Nanobody variants against a heavy-metal-associated domain protein

The target was a heavy-metal-associated domain-containing protein from Flavobacteriaceae.

Target sequence: MKATAKIEKLNSDKCKRVIVRNLSRILEIKILEVDPKSNTLSFVYKSVKALNKVKRELRRIGFPIEKSFIKENTPEVSF

Starting nanobody, numbered sequentially along the chain: QWQLVESGGGLVQAGGSLRLSCTASGFTISNKLMAWYRQTAGNEREWVAFINRWGLKVYAKSVKGRFTISRDNAKNTVYLQMNSLKPEDTAVYYCATDLGYYDDDEDYWYWGQGTPVTVSS

Here is the predicted structure of the unmutated complex.
């Protein structure tokens, strides 16, 4: 499954650094894109538990998701 | 035990290029976020670049477009290609890996020994 999340506070390369470091600890996802210009984070995940880890971590580090879009039929992803 | 060994530093003219290598032993980098930092005398270490386990790369503003981080998991090695070097890039360059921590404290980095880079004008 692919999630695309709008994060208003993701607006600089410094924010991208913080997000990439912290989300890279979550082994159950793959980060696809972190774009400060569009305030957008994209990643693939295999379970609702993994998605909830991402949401919780983003709140903890001060980058809560404003809006998200889920795409269910994501191609095979090796983790 | 764990070791990160940097190499490839040296003296280079402004506008030149260097390729740094960092080889890990005692652990595999495959599941690790790898980083380059640099340090000048009397200052704290400055972040240069990250590469996560999937190859997503993030750069400090001061090096973006000039430096490229990469990884070769089969060789347990991370690289920093430094192009268009400036005297301001003169520093000791450190390879590092994030140890993973609930509170996300930078004190939980594992550090290499460092490799000095001097860029002459």
């Amino acid at each position: 499954m692919k999630a695309t999340a709008k994060i208003e506070k993701l607006n600089s390369d410094k924010c991208k650094r913080v997000i990439v470091r912290n989300l890279s600890r979550i082994l159950e996802i793959k980060i696809l894109e972190v774009d400060p210009k569009s305030n957008t984070l994209s990643f693939v995940y295999k379970s609702v538990k993994a998605l909830n880890k991402v949401k919780r971590e983003l709140r903890r580090i001060g980058f809560p998701i404003e809006k998200s879009f889920i795409k269910e039929n994501t191609p095979e992803v090796s983790f | 035990q764990w070791q990160l060994v940097e190499s490839g530093g040296g003296l280079v003219q402004a506008g030149g290029s260097l390729r740094l290598s960092c080889t890990a032993s005692g652990f595999t980098i495959s599941n690790k976020l790898m980083a380059w930092y640099r340090q000048t005398a009397g200052n704290e270490r400055e972040w240069v670049a990250f590469i996560n386990r999937w190859g997503l790369k993030v750069y400090a503003k001061s090096v973006k477009g000039r430096f490229t981080i990469s990884r070769d998991n089969a060789k347990n090695t991370v690289y920093l290609q430094m192009n268009s070097l400036k005297p301001e890039d003169t520093a000791v360059y450190y390879c590092a890996t994030d140890l993973g921590y609930y509170d996300d404290d930078e004190d939980y980095w594992y550090w290499g020994q460092g490799t000095p880079v001097t860029v002459s004008s």

All structures and changes in binding described here were predicted by computer, and none was measured in the lab.

1. The D98Y variant was set against the starting design, and its predicted binding was far inferior. D98, in the binder's CDR3 loop, had formed salt bridges with target R21 and R25. With tyrosine there, the binder could not be placed reliably on the target. A bulky, neutral ring was probably a poor substitute for a small acid that paired with both arginines.

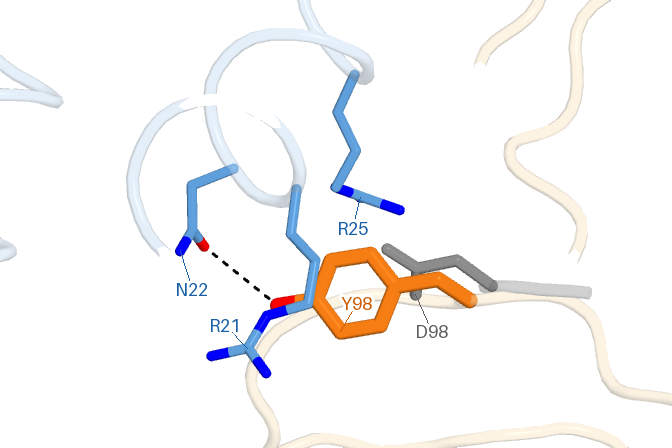
D98Y with target R21, N22 and R25, showing the old side chain in gray, the new one in orange and the target's residues in blue. Only one of the repeated predictions is pictured each time, with dashes for its possible hydrogen bonds; the text follows the consensus of the predictions, so the two can differ.

2. With D98S, predicted binding came out weaker than for the starting design. No dependable binding arrangement emerged here either. Serine is small and polar, so bulk alone could not explain the losses at this position. Both replacements removed the negative charge facing target R21 and R25, which suggested that the charge mattered. D98 was kept.

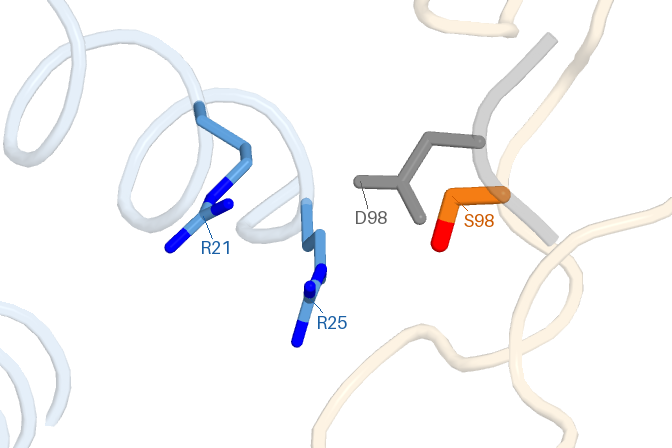
D98S beside target R21 and R25.

3. The variant carrying N31V and L56V was predicted to bind far less avidly than the starting design. N31, in CDR1, had only grazed target L27, while L56, in CDR2, had rested against the hydrophobic target residues V20 and I31. The new complex was too uncertain to interpret. A shorter valine at position 56 may have fallen short of that patch, but the effects of the two changes could not be separated.

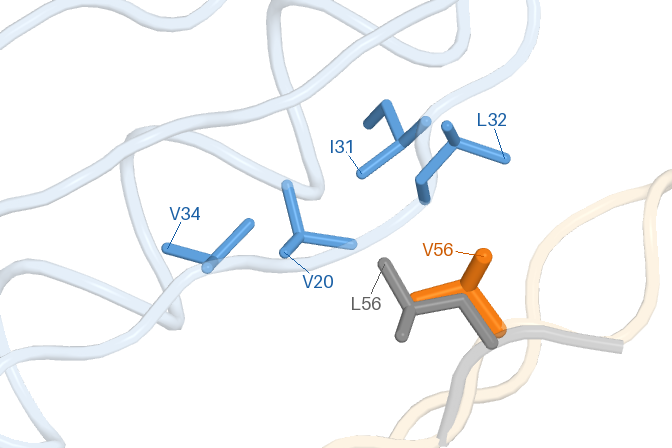
L56V with target V20, I31, L32 and V34.

4. When F50D and N52Q were made together, the starting design remained by far the better predicted binder. In CDR2, F50 had lain against target R17 and R21, and N52 had hydrogen-bonded to target S24. The variant had no trustworthy placement on the target. An acid near arginines can look attractive, but aspartate gives up the broad ring against which they can lie. That loss, the longer glutamine, or both may have been responsible.

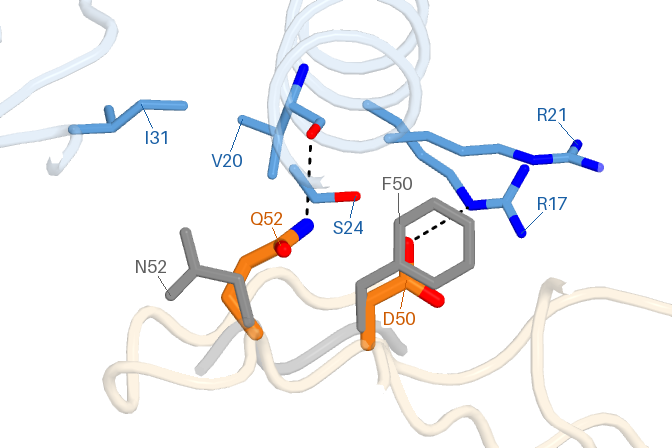
F50D and N52Q among target R17, V20, R21, S24 and I31.

5. The changes were F50Y and Y101D, and the binder's predicted hold on the target became tighter. Y50 preserved the ring's packing against target R17 and R21. In CDR3, Y101 had made no lasting contact, whereas D101 brushed target R25. The neighbouring Y102 now settled against target I26, K53 and E57, although binder L33 left target V20. A better-seated CDR3 may have explained the gain, but neither change could be credited alone. Both were carried forward.

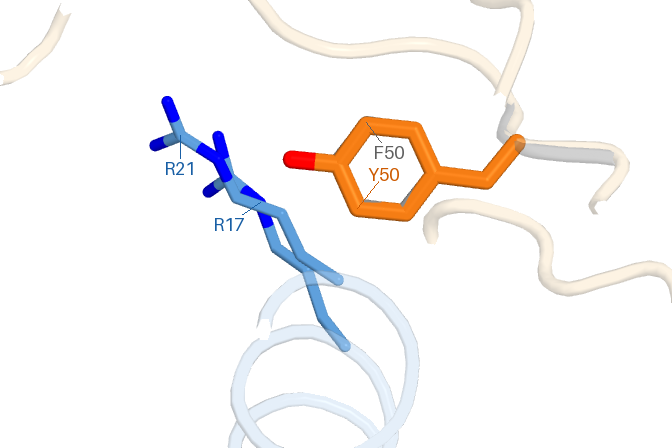
F50Y beside target R17 and R21.

6. The R53V variant was modelled as binding less tightly than the best design so far. R53, in CDR2, had leaned on target L27 and hydrogen-bonded to its backbone. Valine kept the packing, but its side chain cannot make such a bond. Hydrogen bonds appeared between binder W54 and the backbone of target I29, and between the backbone of binder D104 and target R60, without making up the difference. The position may have preferred a polar side chain.

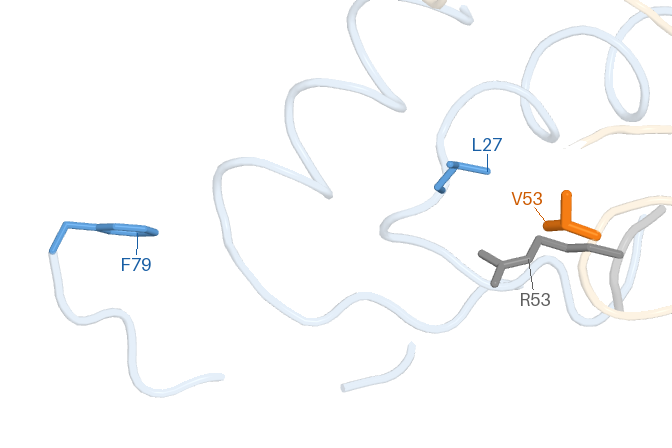
R53V near target L27 and F79.

7. The D103A variant was compared with the best design so far, and its computed binding was inferior. D103, in CDR3, had formed a salt bridge with target R60 while lying close to the like-charged target E57. Alanine made no persistent contact, though binder Y102 gained packing against target R56. The attraction to the arginine had apparently been worth more than relief from the nearby acid, and D103 stayed.

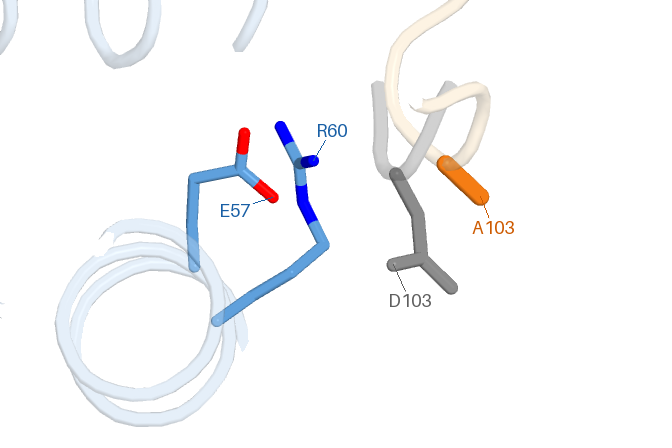
D103A with target E57 and R60.

8. With G100W, modelled binding came out much weaker than for the best design so far. G100, in CDR3, had only skimmed target R25. Tryptophan packed against that arginine, and binder D107 gained a salt bridge to it, but binder Y102 lost its place on target I26, K53 and E57. The large ring seemed to buy a local contact at the cost of the loop's wider fit.

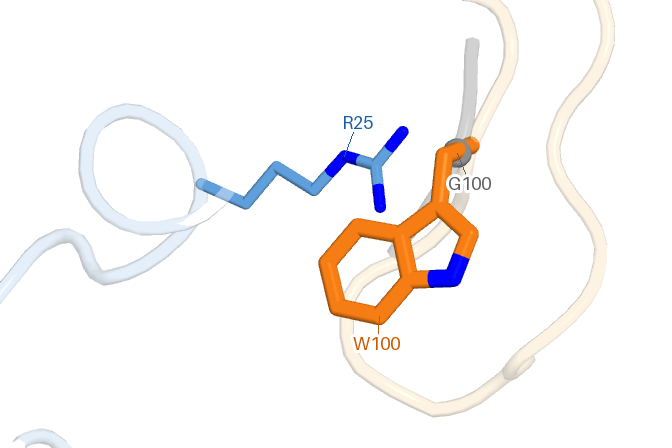
G100W beside target R25.

9. The Y108A variant was expected to bind more avidly than the best design so far. This CDR3 position made only glancing contact with target R21, whether it held tyrosine or alanine. Elsewhere, the binder's framework residue Y37 gained a hydrogen bond to target R17, and binder L33 lost its packing against target S24. The benefit was probably indirect, with removal of a little-used ring letting its neighbours settle differently. A108 was carried forward.

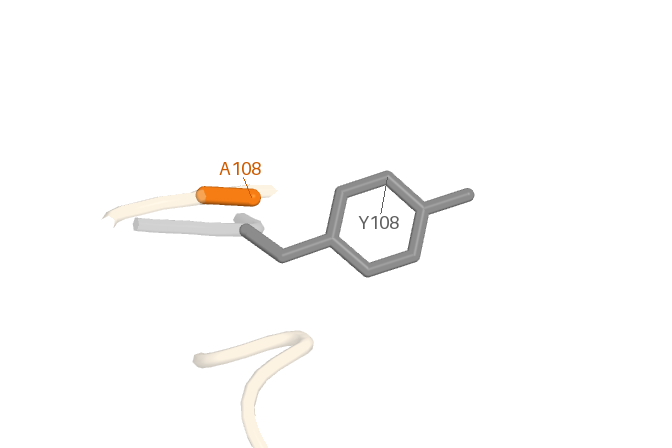
Y108A, with no target residue close enough to be drawn.

10. When R53K was introduced, the best design so far remained much the better binder in the prediction. Lysine kept the positive charge but only brushed target S24, I26 and L27, losing arginine's packing and backbone hydrogen bond at L27. The bond between binder Y37 and target R17 also disappeared. Neither positive charge nor polarity alone seemed sufficient here, and a chemically conservative change proved costly.

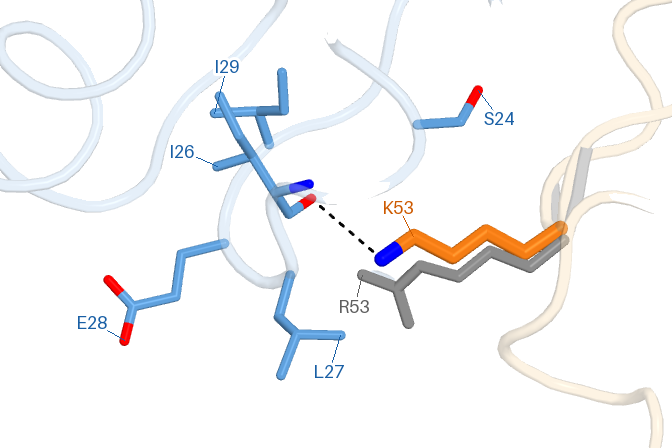
R53K among target S24, I26, L27, E28 and I29.

11. The change was G100Q, and the computed hold on the target became far looser. Glutamine found no steady partner, and binder D103 moved away from target E57 and lost its salt bridge with target R60. Binder L33 also shifted its packing from target R21 to S24. Both an aromatic and a polar replacement had now disturbed other CDR3 contacts, suggesting that the loop needed glycine's small size or backbone freedom.

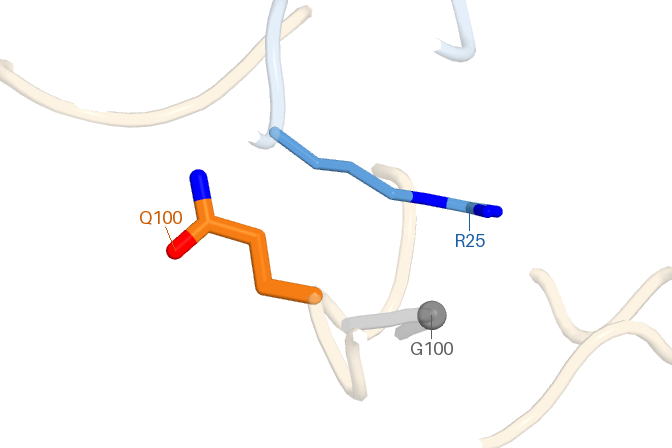
G100Q near target R25.

12. The N52T variant was predicted to bind more tightly than the best design so far. Asparagine's hydrogen bond to target S24 gave way to faint contact between threonine and target V20 and S24. Binder L33 regained its packing against target S24, while binder L56 lost that against target V20. These contacts did not readily explain the improvement, although they suggested that the hydrogen bond was dispensable. T52 was carried forward.

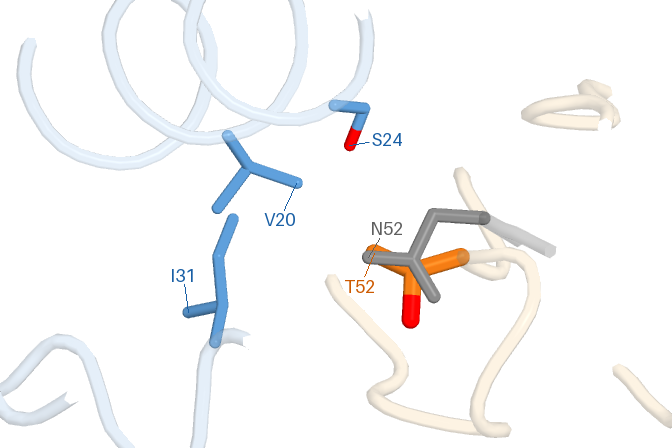
N52T with target V20, S24 and I31.

13. The W109E variant was set against the best design so far, and its modelled binding was greatly inferior. W109, in CDR3, had packed against target R21, and glutamate formed a salt bridge with it instead. Other contacts appeared, including a salt bridge from binder D107 to target R25. However, binder L33 and D98 stopped packing against target R21, and binder Y37 lost its bond to target R17. Charge pairing apparently could not replace close packing around the arginine.

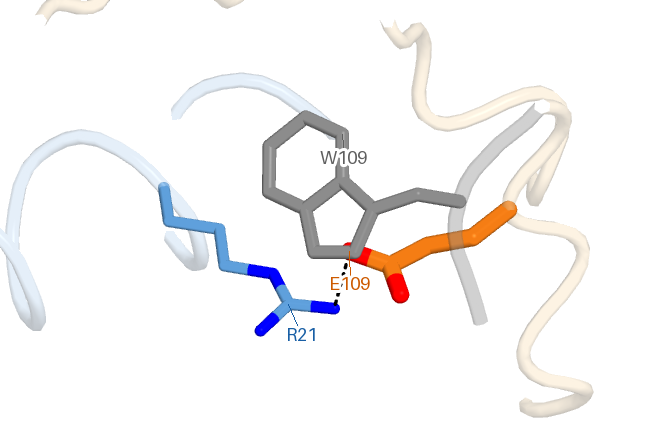
W109E beside target R21.

14. With Y50F and D103S, predicted binding came out far weaker than for the best design so far. F50 still lay against target R17 and R21. D103 had by this stage paired with target R56 and made a backbone hydrogen bond to target E57, whereas the backbone of S103 bonded to target R21 and R25. Binder D104 also engaged those arginines, while binder D98 lost its packing and salt bridge with target R21. This suggested an unfavorable rearrangement of CDR3, though neither change was tested alone.

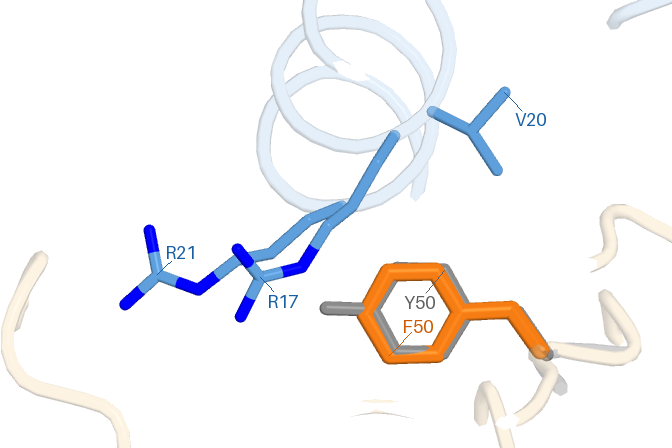
Y50F with target R17, V20 and R21.

15. The A108E variant was expected to bind about as well as the best design so far. Like alanine, glutamate scarcely reached target R21. Binder D107 exchanged its salt bridge with that arginine for a backbone hydrogen bond, binder Y50 gained packing against target V20, and binder Y37 lost its bond to target R17. These shifts may have cancelled out, and A108 was retained.

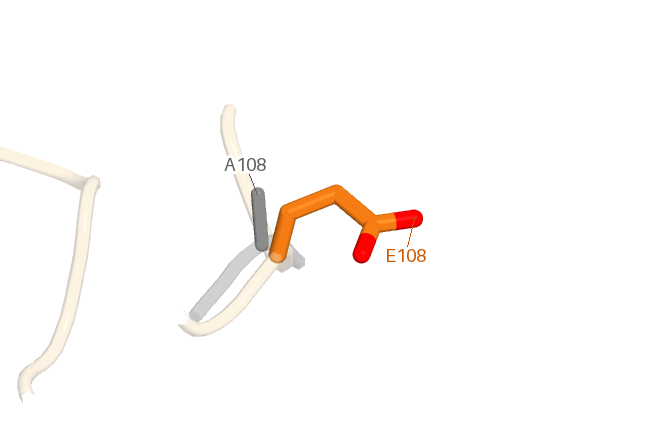
A108E, with no target residue near enough to be shown.

16. When D104K was made, the best design so far was roughly matched in predicted binding. D104, in CDR3, had hydrogen-bonded to target R25 through its backbone, and lysine made only slight contact with target R25 and R60. Tolerance of a charge reversal so near arginines suggested that this side chain contributed little. With no gain from the change, D104 stayed.

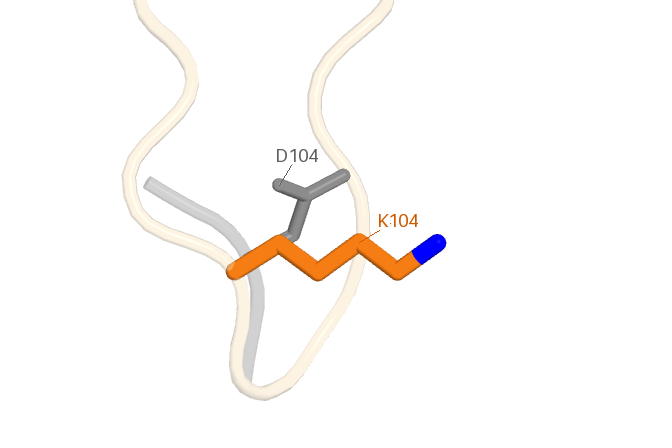
D104K, with no target residue within drawing range.

17. The changes were Y50F and W109Y, and the modelled hold on the target became much looser. F50 kept the packing against target R17 and R21, and Y109 both packed against and hydrogen-bonded to target R21. Binder L33 moved from target R21 to V20, and binder W54 and Y102 gained contacts. Meanwhile, binder K64 lost its salt bridge with target D13, and binder D104 its backbone bond to target R25. Keeping both positions aromatic was not enough, but the loss could not be assigned to either change.

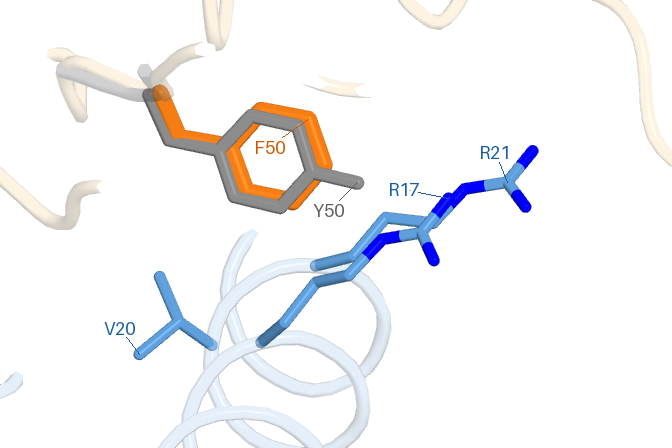
Y50F beside target R17, V20 and R21.

18. The R53N variant was computed to bind more tightly than the best design so far. Asparagine only grazed target L27, giving up arginine's packing and backbone hydrogen bond there. Binder N31 now packed against that leucine, and the backbone of binder D104 bonded to target R60. Valine and lysine had also lost the hydrogen bond and fared worse in earlier designs, so that bond could not explain the ranking. A short polar residue may have left room for CDR1 to approach. N53 was kept.

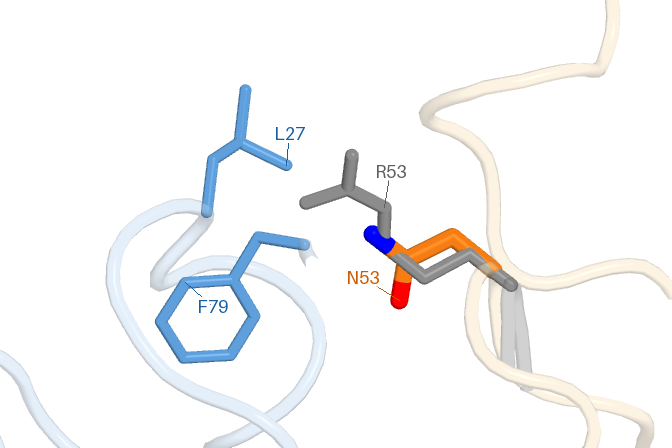
R53N near target L27 and F79.

The best design overall combined F50Y, N52T, R53N, Y101D and Y108A. It was predicted to bind far better than the starting design, and its interface was modelled with confidence.

Final sequence: QWQLVESGGGLVQAGGSLRLSCTASGFTISNKLMAWYRQTAGNEREWVAYITNWGLKVYAKSVKGRFTISRDNAKNTVYLQMNSLKPEDTAVYYCATDLGDYDDDEDAWYWGQGTPVTVSS

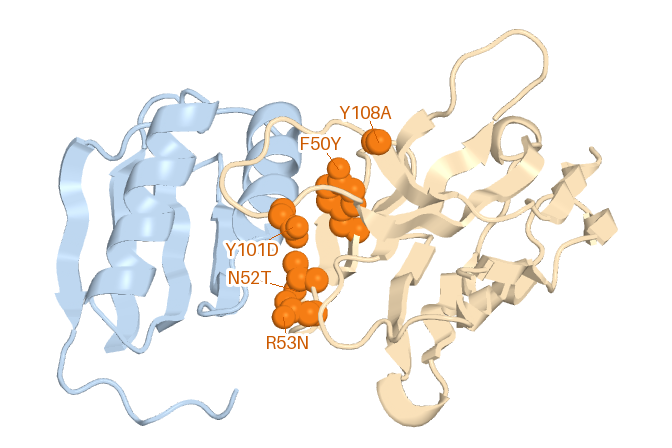
The whole final complex, with the target in pale blue, the binder in pale orange and the side chains that differ from the start as orange spheres.

Against this arginine-rich helical surface, the predictions favored a combination of well-placed acids and aromatic rings. Aspartate was preferred at binder position 98, facing target R21 and R25, and at position 103, facing target R60. Binder D105 and D107 added salt bridges to target R60 and R21, respectively. The binder's W47, Y50 and W109 supplied packing around target R17 and R21, supported by L33 and a hydrogen bond from Y37. Binder Y102 lay against target R25, I26, K53 and E57.

Beside the arginines, binder L56 and V58 offered hydrophobic surface to target I31 and V20, and binder W54 bonded to the backbone of target I29 while resting on target K30 and F79. None of these binder residues was varied alone, so their importance was inferred from the structures. Small side chains were favored at several other binder positions: threonine at 52, asparagine at 53, glycine at 100 and alanine at 108, where glutamate did about as well. Position 104 tolerated a reversal of charge.

The predictions disfavored removing the acids at binder positions 98 and 103, enlarging G100, placing valine or lysine at 53, and trading the ring of W109 for an acid. Overall, they favored preserving the packing around the target's arginines and the fit of CDR3 over adding a contact at the changed residue itself.